# Side-chain replacements in a nanobody against bacterial thioredoxin

The target, bacterial thioredoxin: MGAVAELTGASFEQDVLKSEVPVLVDFWAPWCGPCRHIAPVVEELALENGESVKVAKVNIDDHPGIAESYGISSIPTLMVFKAGDVVERLVGVQPKQRMQEVLDAAKG

The starting binder, a nanobody numbered sequentially along its chain: QVQLVESGGGLVRTGGSLRLSCAASGSISSSSLMKWYRQAPGLQREWIATIRSKRLIFYASSVEGRFTGSRENEETVYLYLNNLEPEDTAVYYCEVYERKTEDSYWGQGTQVTVSS

Predicted starting complex, target first:
Amino acid sequence: MGAVAELTGASFEQDVLKSEVPVLVDFWAPWCGPCRHIAPVVEELALENGESVKVAKVNIDDHPGIAESYGISSIPTLMVFKAGDVVERLVGVQPKQRMQEVLDAAKG
Amino acid sequence: QVQLVESGGGLVRTGGSLRLSCAASGSISSSSLMKWYRQAPGLQREWIATIRSKRLIFYASSVEGRFTGSRENEETVYLYLNNLEPEDTAVYYCEVYERKTEDSYWGQGTQVTVSS
């Protein structure tokens, strides 16, 4: 019920790669404490940015193929997709302001 | 009934390296995750790495680049600790997590002490 869509292998192409707006993707796992610490902040970003961006998450424990395809070896990792391309990668816990800055850049 | 034994800990100087081992005995399914944690004195246990397979290894950002995990087989994993700092002093624990049953099995830990 959060504003952050949970992606599957089936939905990743349509909802991220083919998105008409930038997509922030949170790569996470349930056993990752720092991942759980940033989750509320990622949710706030989703609510505050409206339809100008999409915010989604991938549980790398359930979808290891997606993680492998993007070379994810450290979590949390946030990636910003624009027109199917990765335009930013933020590794580790990041301040909300930094996340917002990369989203703002992707809109433009 | 999985039993885990960590080994390879010890006293090392700042900048040194160690290889930790975790060996499991008993029934381990191929879907299990072998994970590394550490607990420094007075702090909560901290997740540091998950070794899902020989190719799929995930790290906490605090240790990426310095620590490297590997999996020899379904029952044995390693953690290579490089460029150690005093802040890495902790008891290092291995966990086997069975995803289907959500059961966890823990070793007794191996002490790593990093001196200046």

All complexes here were modelled, and all binding outcomes are predictions, not measurements.

## 1. T50->N and I57->V

Checked in silico, T50->N with I57->V looked like a large downgrade in predicted binding. In the binder's CDR2, T50 had packed against target W31, while I57 only grazed target S73. The variant could not be placed reliably. A polar amide may have suited the tryptophan ring less well than threonine with its methyl group, but neither replacement was tested alone. The starting design remained the parent.

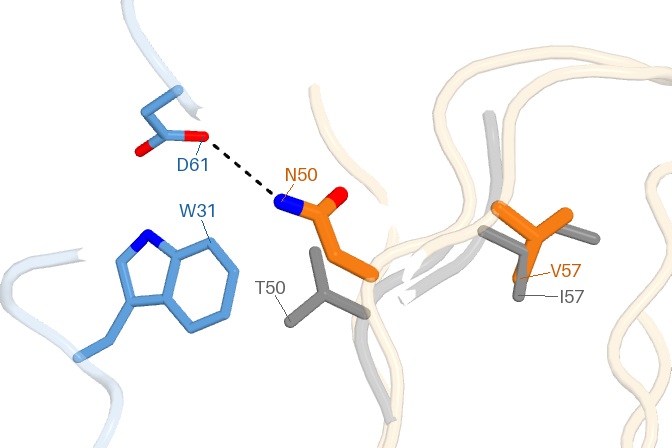
T50->N and I57->V with target W31 and D61, showing old side chains in gray, new ones in orange and target residues in blue. Dashes in these pictures mark polar contacts in a single prediction; some don't hold up in repeat predictions, and the text doesn't count them.

## 2. L56->I

For the L56->I variant, the computed verdict was an impaired binder. L56, in CDR2, had rested against P64 and E68 on a target helix, and the variant had no dependable pose. Isoleucine is leucine's isomer but branches nearer the backbone, so shape may have mattered as much as hydrophobicity. The parent was kept.

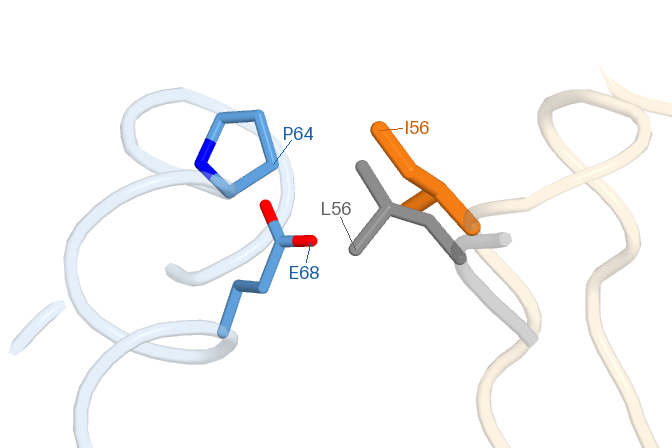
L56->I with target P64 and E68.

## 3. R99->G

Introducing R99->G gave a steep decline in predicted binding. From CDR3, R99 had formed salt bridges with target D61 and D62 and a hydrogen bond to the D61 backbone. Glycine has no side chain to do either job, which probably explains why the model found no convincing pose. The replacement was dropped.

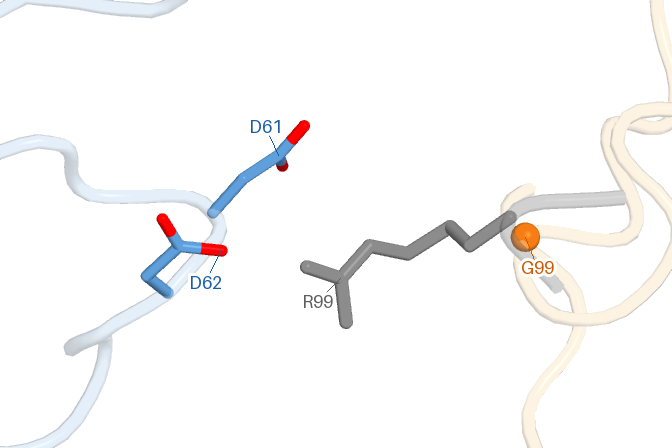
R99->G with target D61 and D62.

## 4. R52->L

When modelled, R52->L looked like a binding upgrade. In CDR2, R52 had made a salt bridge with target D61, hydrogen-bonded to its backbone and packed on P64. Leucine gave up the polar contacts and packed on target I60 and P64, suggesting that this spot suited a nonpolar side chain.

The pose also shifted. Binder K35 took up a salt bridge with D61, perhaps compensating for the arginine, while binder L33 met D61 and T50 hydrogen-bonded to target W31. Binder W47 left target C32 and I75, and L56 left target E68. This variant became the parent.

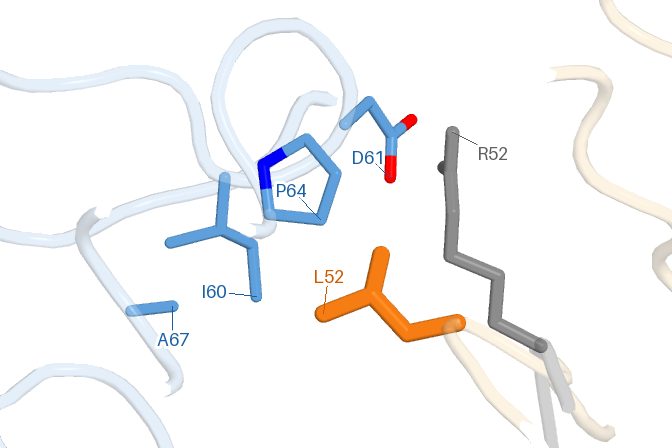
R52->L with target I60, D61, P64 and A67.

## 5. L33->K

The predicted verdict on L33->K was a severely impaired binder. L33, in CDR1, had packed against target D61, and the lysine variant could not be positioned with confidence. A positive charge near aspartate might seem attractive, but binder K35 already paired with D61, and another long cation may have crowded the site. Leucine stayed.

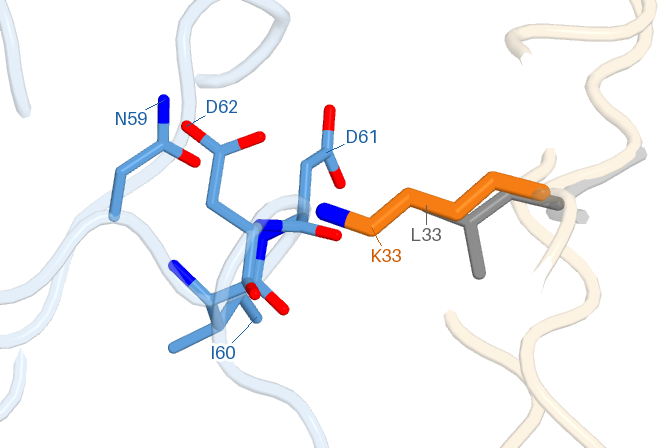
L33->K, with the variant laid onto the parent's pose, beside target N59, I60, D61 and D62.

## 6. F58->I

Introducing F58->I brought an improvement in predicted binding. The CDR2 phenylalanine had packed on target W31, I60, S73, S74 and I75. Isoleucine kept these and added I72, so a compact branched chain may have fitted between the target's loops better than a flat ring.

The pose moved again. Binder W47 regained target C32 and I75, and L52 met target D61, while the contacts that binder L33, K35 and T50 had gained in step 4 disappeared. The new parent carried L52 and I58.

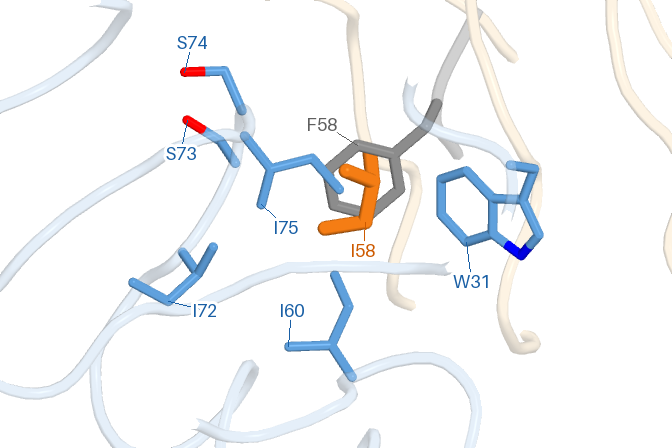
F58->I with target W31, I60, I72, S73, S74 and I75.

## 7. L33->I

In silico, L33->I looked like a downgrade in predicted binding. Binder L33 now only brushed target W31 and D61, and isoleucine brushed D61 alone. The clearer losses were in CDR2, where L52 left target P64 and both S53 and L56 left target E68. The effect may therefore have been indirect. The parent was unchanged.

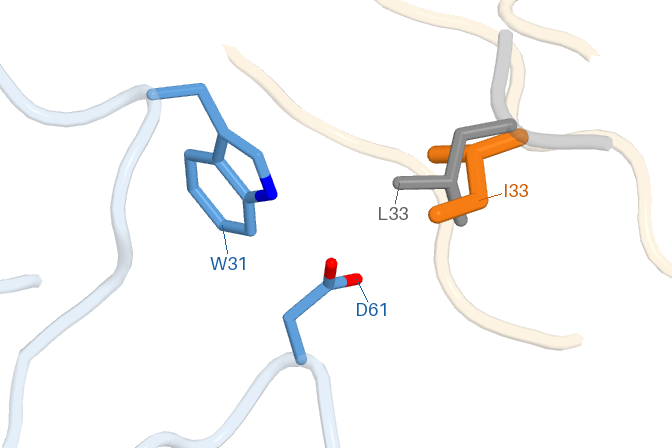
L33->I with target W31 and D61.

## 8. S53->F

For S53->F, the computed verdict was a weaker binder. The CDR2 serine had hydrogen-bonded to target E68. Phenylalanine found no lasting contact, and neighbouring L52 lost target P64. A bulky ring with nothing to pack against may have unsettled the loop. It was not carried forward.

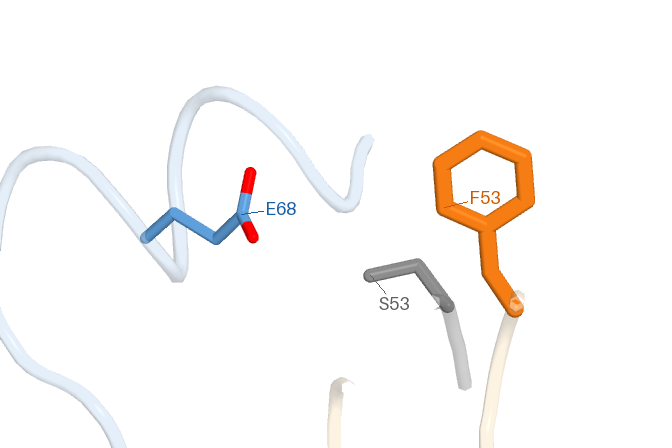
S53->F with target E68.

## 9. I57->R

With I57->R came a decline in predicted binding. Both side chains at this CDR2 position merely skimmed target S73. Elsewhere, binder L52 exchanged target P64 for W31, L56 gained target A67, and Y59 gained a backbone hydrogen bond to target S74. However, the binder's framework lost hydrogen bonds, from S61 to the target I75 backbone and from E64 to target S74. Those losses may have outweighed the gains. Isoleucine was retained.

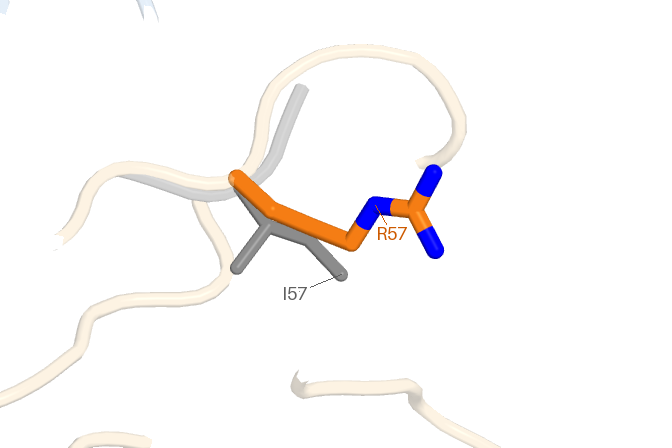
I57->R, with no target residue close enough to be drawn.

## 10. R99->H

Once modelled, R99->H looked like a major downgrade in binding. The parent's salt bridge from R99 to target D61 vanished, and histidine held no steady contact. Binder L52 and S53 also lost target P64 and E68, respectively. Histidine is shorter than arginine and mostly uncharged at neutral pH, which probably made it a poor partner for aspartate. The parent stood.

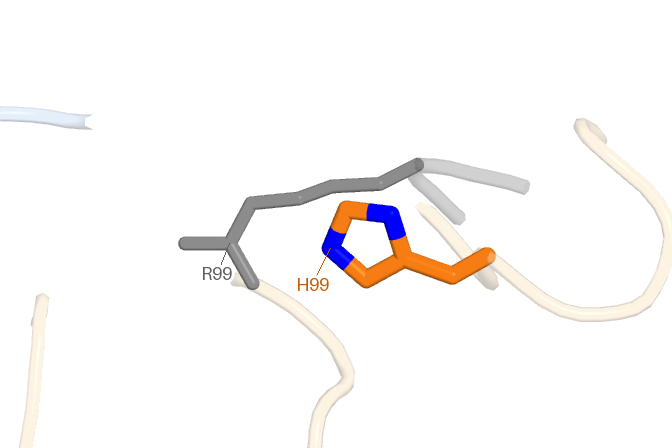
R99->H, with the parent laid onto the variant's pose and no target residue close enough to be drawn.

## 11. R99->T

The predicted verdict on R99->T was a greatly impaired binder. Threonine did not engage the target consistently, so the salt bridge to target D61 was lost, as was the hydrogen bond from binder S53 to target E68. A short, neutral side chain apparently could not replace arginine's reach and charge. R99 stayed.

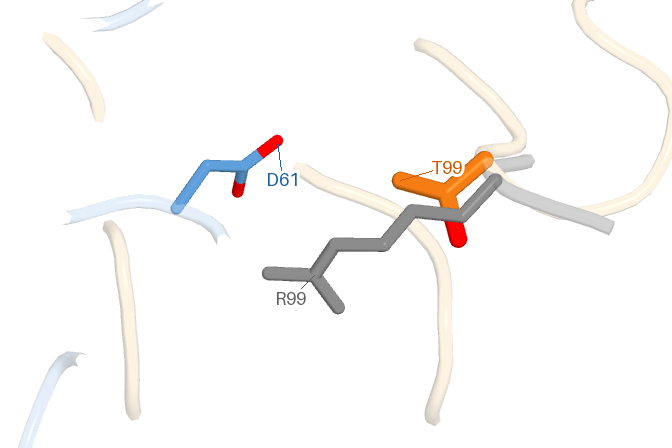
R99->T with target D61.

## 12. L56->R

Introducing L56->R lowered predicted binding. Leucine had packed on target P64 and E68, whereas arginine kept only P64 and formed no salt bridge with the glutamate. Binder K35 also lost target W31, and L52 lost target I60 and P64. Together with step 2, this suggested that leucine's particular shape suited the helix surface. The replacement was discarded.

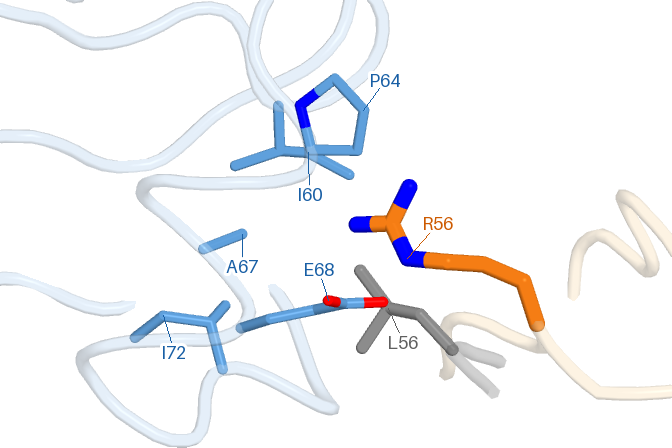
L56->R with target I60, P64, A67, E68 and I72.

## 13. L33->V

Checked in silico, L33->V looked like a wash for predicted binding. Valine gave up leucine's faint contacts with target W31 and D61. Binder L52 lost target P64 and S53 lost target E68, just as in step 7, yet without the penalty. The contacts thus did not explain why valine was tolerated and isoleucine was not. The parent kept L33.

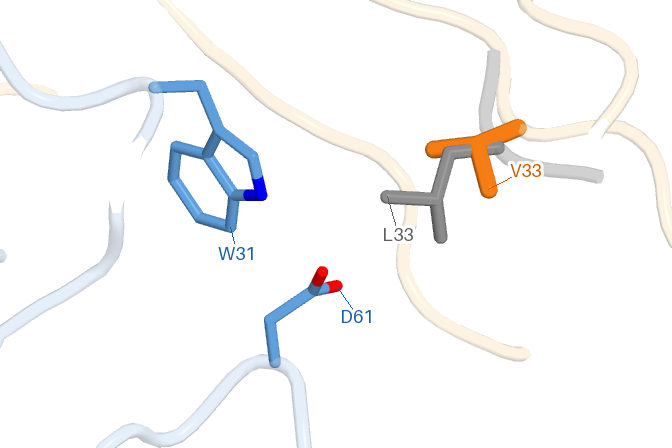
L33->V with target W31 and D61.

## 14. L52->F and S53->P

For L52->F with S53->P, the computed verdict was an improved binder. Phenylalanine kept leucine's packing on target I60, D61 and P64 and extended it to W31. Proline gave up serine's hydrogen bond to target E68 and made no steady contact, while binder E64 gained packing on target S73.

The larger ring may have filled the site better, and proline may have stiffened CDR2, but their contributions could not be separated. Both joined I58 in the new parent.

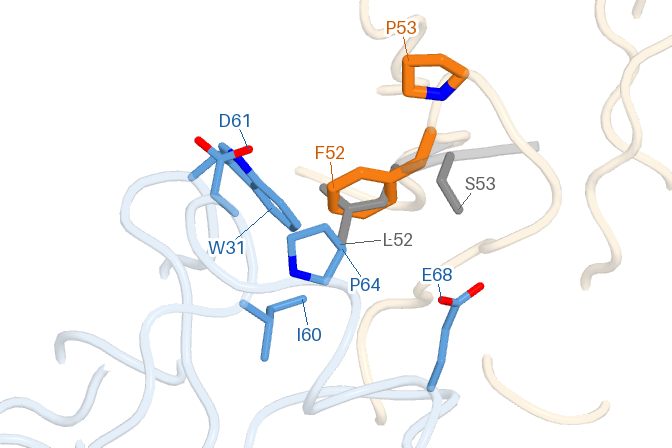
L52->F and S53->P with target W31, I60, D61, P64 and E68.

## 15. R99->Y

Introducing R99->Y caused a sharp fall in predicted binding. Tyrosine traded the salt bridge with target D61 for packing on D62 and P64, and the pose shifted. Binder K35 paired with D61, and L33 packed on D61 and P64, but W47 lost target C32 and I75, and F52 lost target W31. The new contacts seemingly could not make up for both the arginine and that packing. The parent was kept.

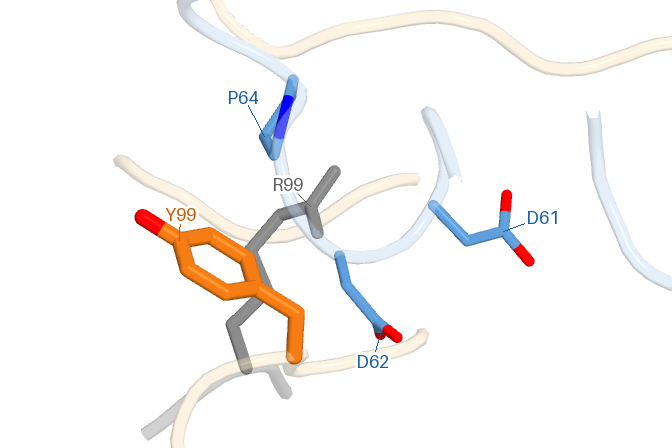
R99->Y, with the parent laid onto the variant's pose, beside target D61, D62 and P64.

## 16. Y97->E

When modelled, Y97->E looked like an upgrade in binding. Y97, in CDR3, had made no persistent contact with the target. Glutamate put a negative charge near target D61, which would normally be unfavorable, and binder F52 lost target I60. These contacts did not account for the gain. E97 was carried forward in the new parent.

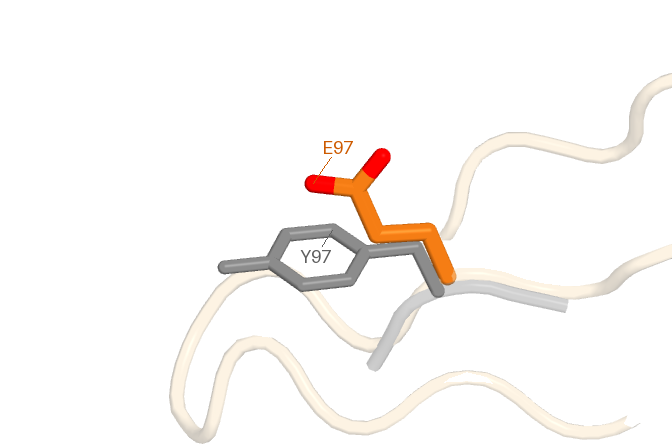
Y97->E, with no target residue close enough to be drawn.

## 17. I57->F and R99->E

The predicted verdict on I57->F with R99->E was an impaired binder. Phenylalanine only grazed target I72 and S73, much as isoleucine had grazed S73. Glutamate lost R99's salt bridge and backbone hydrogen bond to target D61. Binder E64 stopped packing on target S73, and E97 no longer lay near D61.

Reversing the charge opposite an aspartate was a plausible cause, though neither replacement was isolated, and the decline was milder than for the other replacements of R99. Neither was kept.

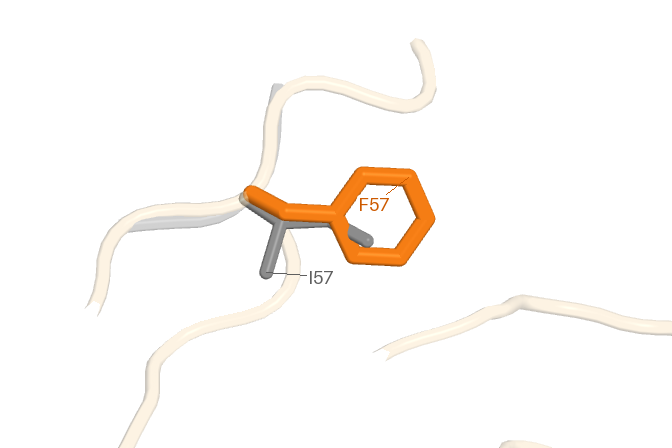
I57->F, with no target residue close enough to be drawn.

## 18. F52->W

Introducing F52->W gave essentially no shift in predicted binding. Both rings packed on target W31 and P64, and tryptophan exchanged the contact with D61 for one with I60. The site seemed to accommodate the extra bulk without rewarding it, so F52 remained.

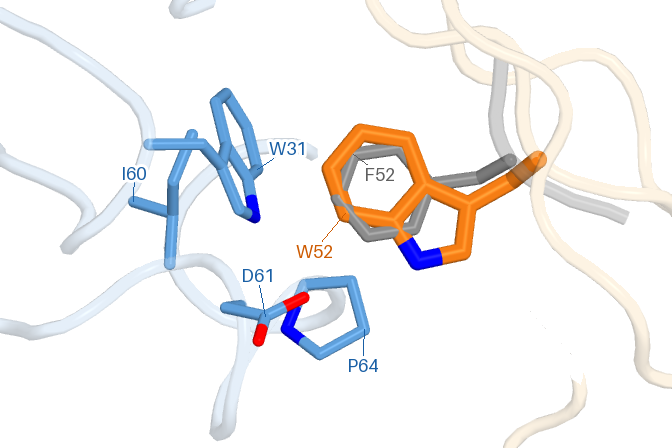
F52->W with target W31, I60, D61 and P64.

## The final design and what the predictions favored

The best design was the parent from step 16, carrying R52->F, S53->P, F58->I and Y97->E. Its interface was modelled with confidence, and it was predicted to bind far better than the starting design.

Its sequence: QVQLVESGGGLVRTGGSLRLSCAASGSISSSSLMKWYRQAPGLQREWIATIFPKRLIIYASSVEGRFTGSRENEETVYLYLNNLEPEDTAVYYCEVEERKTEDSYWGQGTQVTVSS

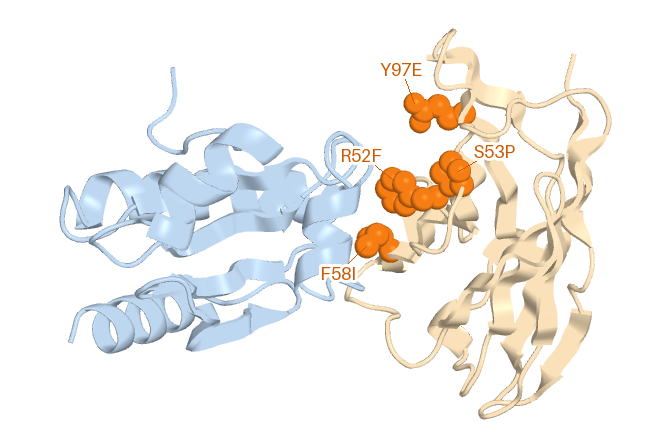
The whole final complex, with the target in pale blue, the binder in pale orange and side chains that differ from the start as orange spheres.

The predictions favored close nonpolar packing around target W31, supplied by binder K35, W47, T50, F52 and I58. At binder position 52, leucine beat arginine, phenylalanine with P53 did better again, and tryptophan added nothing. Position 58 preferred isoleucine to phenylalanine against target I60 and the I72 to I75 loop, while position 56 preferred leucine against P64 and E68 on the helix.

Polar contacts flanked this packing. Binder Y59, S61 and E64, none of which was varied, hydrogen-bonded along target S73 to P76. Target D61 called for arginine at binder position 99, since every variant without it scored worse. E97 was also favored, for reasons the contacts left unclear.

Above all, the predictions argued against removing R99. They also disfavored lysine or isoleucine at binder position 33, phenylalanine at 53, isoleucine or arginine at 56, arginine at 57, and N50 combined with V57. Nearby acidic residues on the target were not reason enough to add positive charge: the modelled interface favored well-fitted nonpolar side chains in CDR2 and a well-placed arginine in CDR3.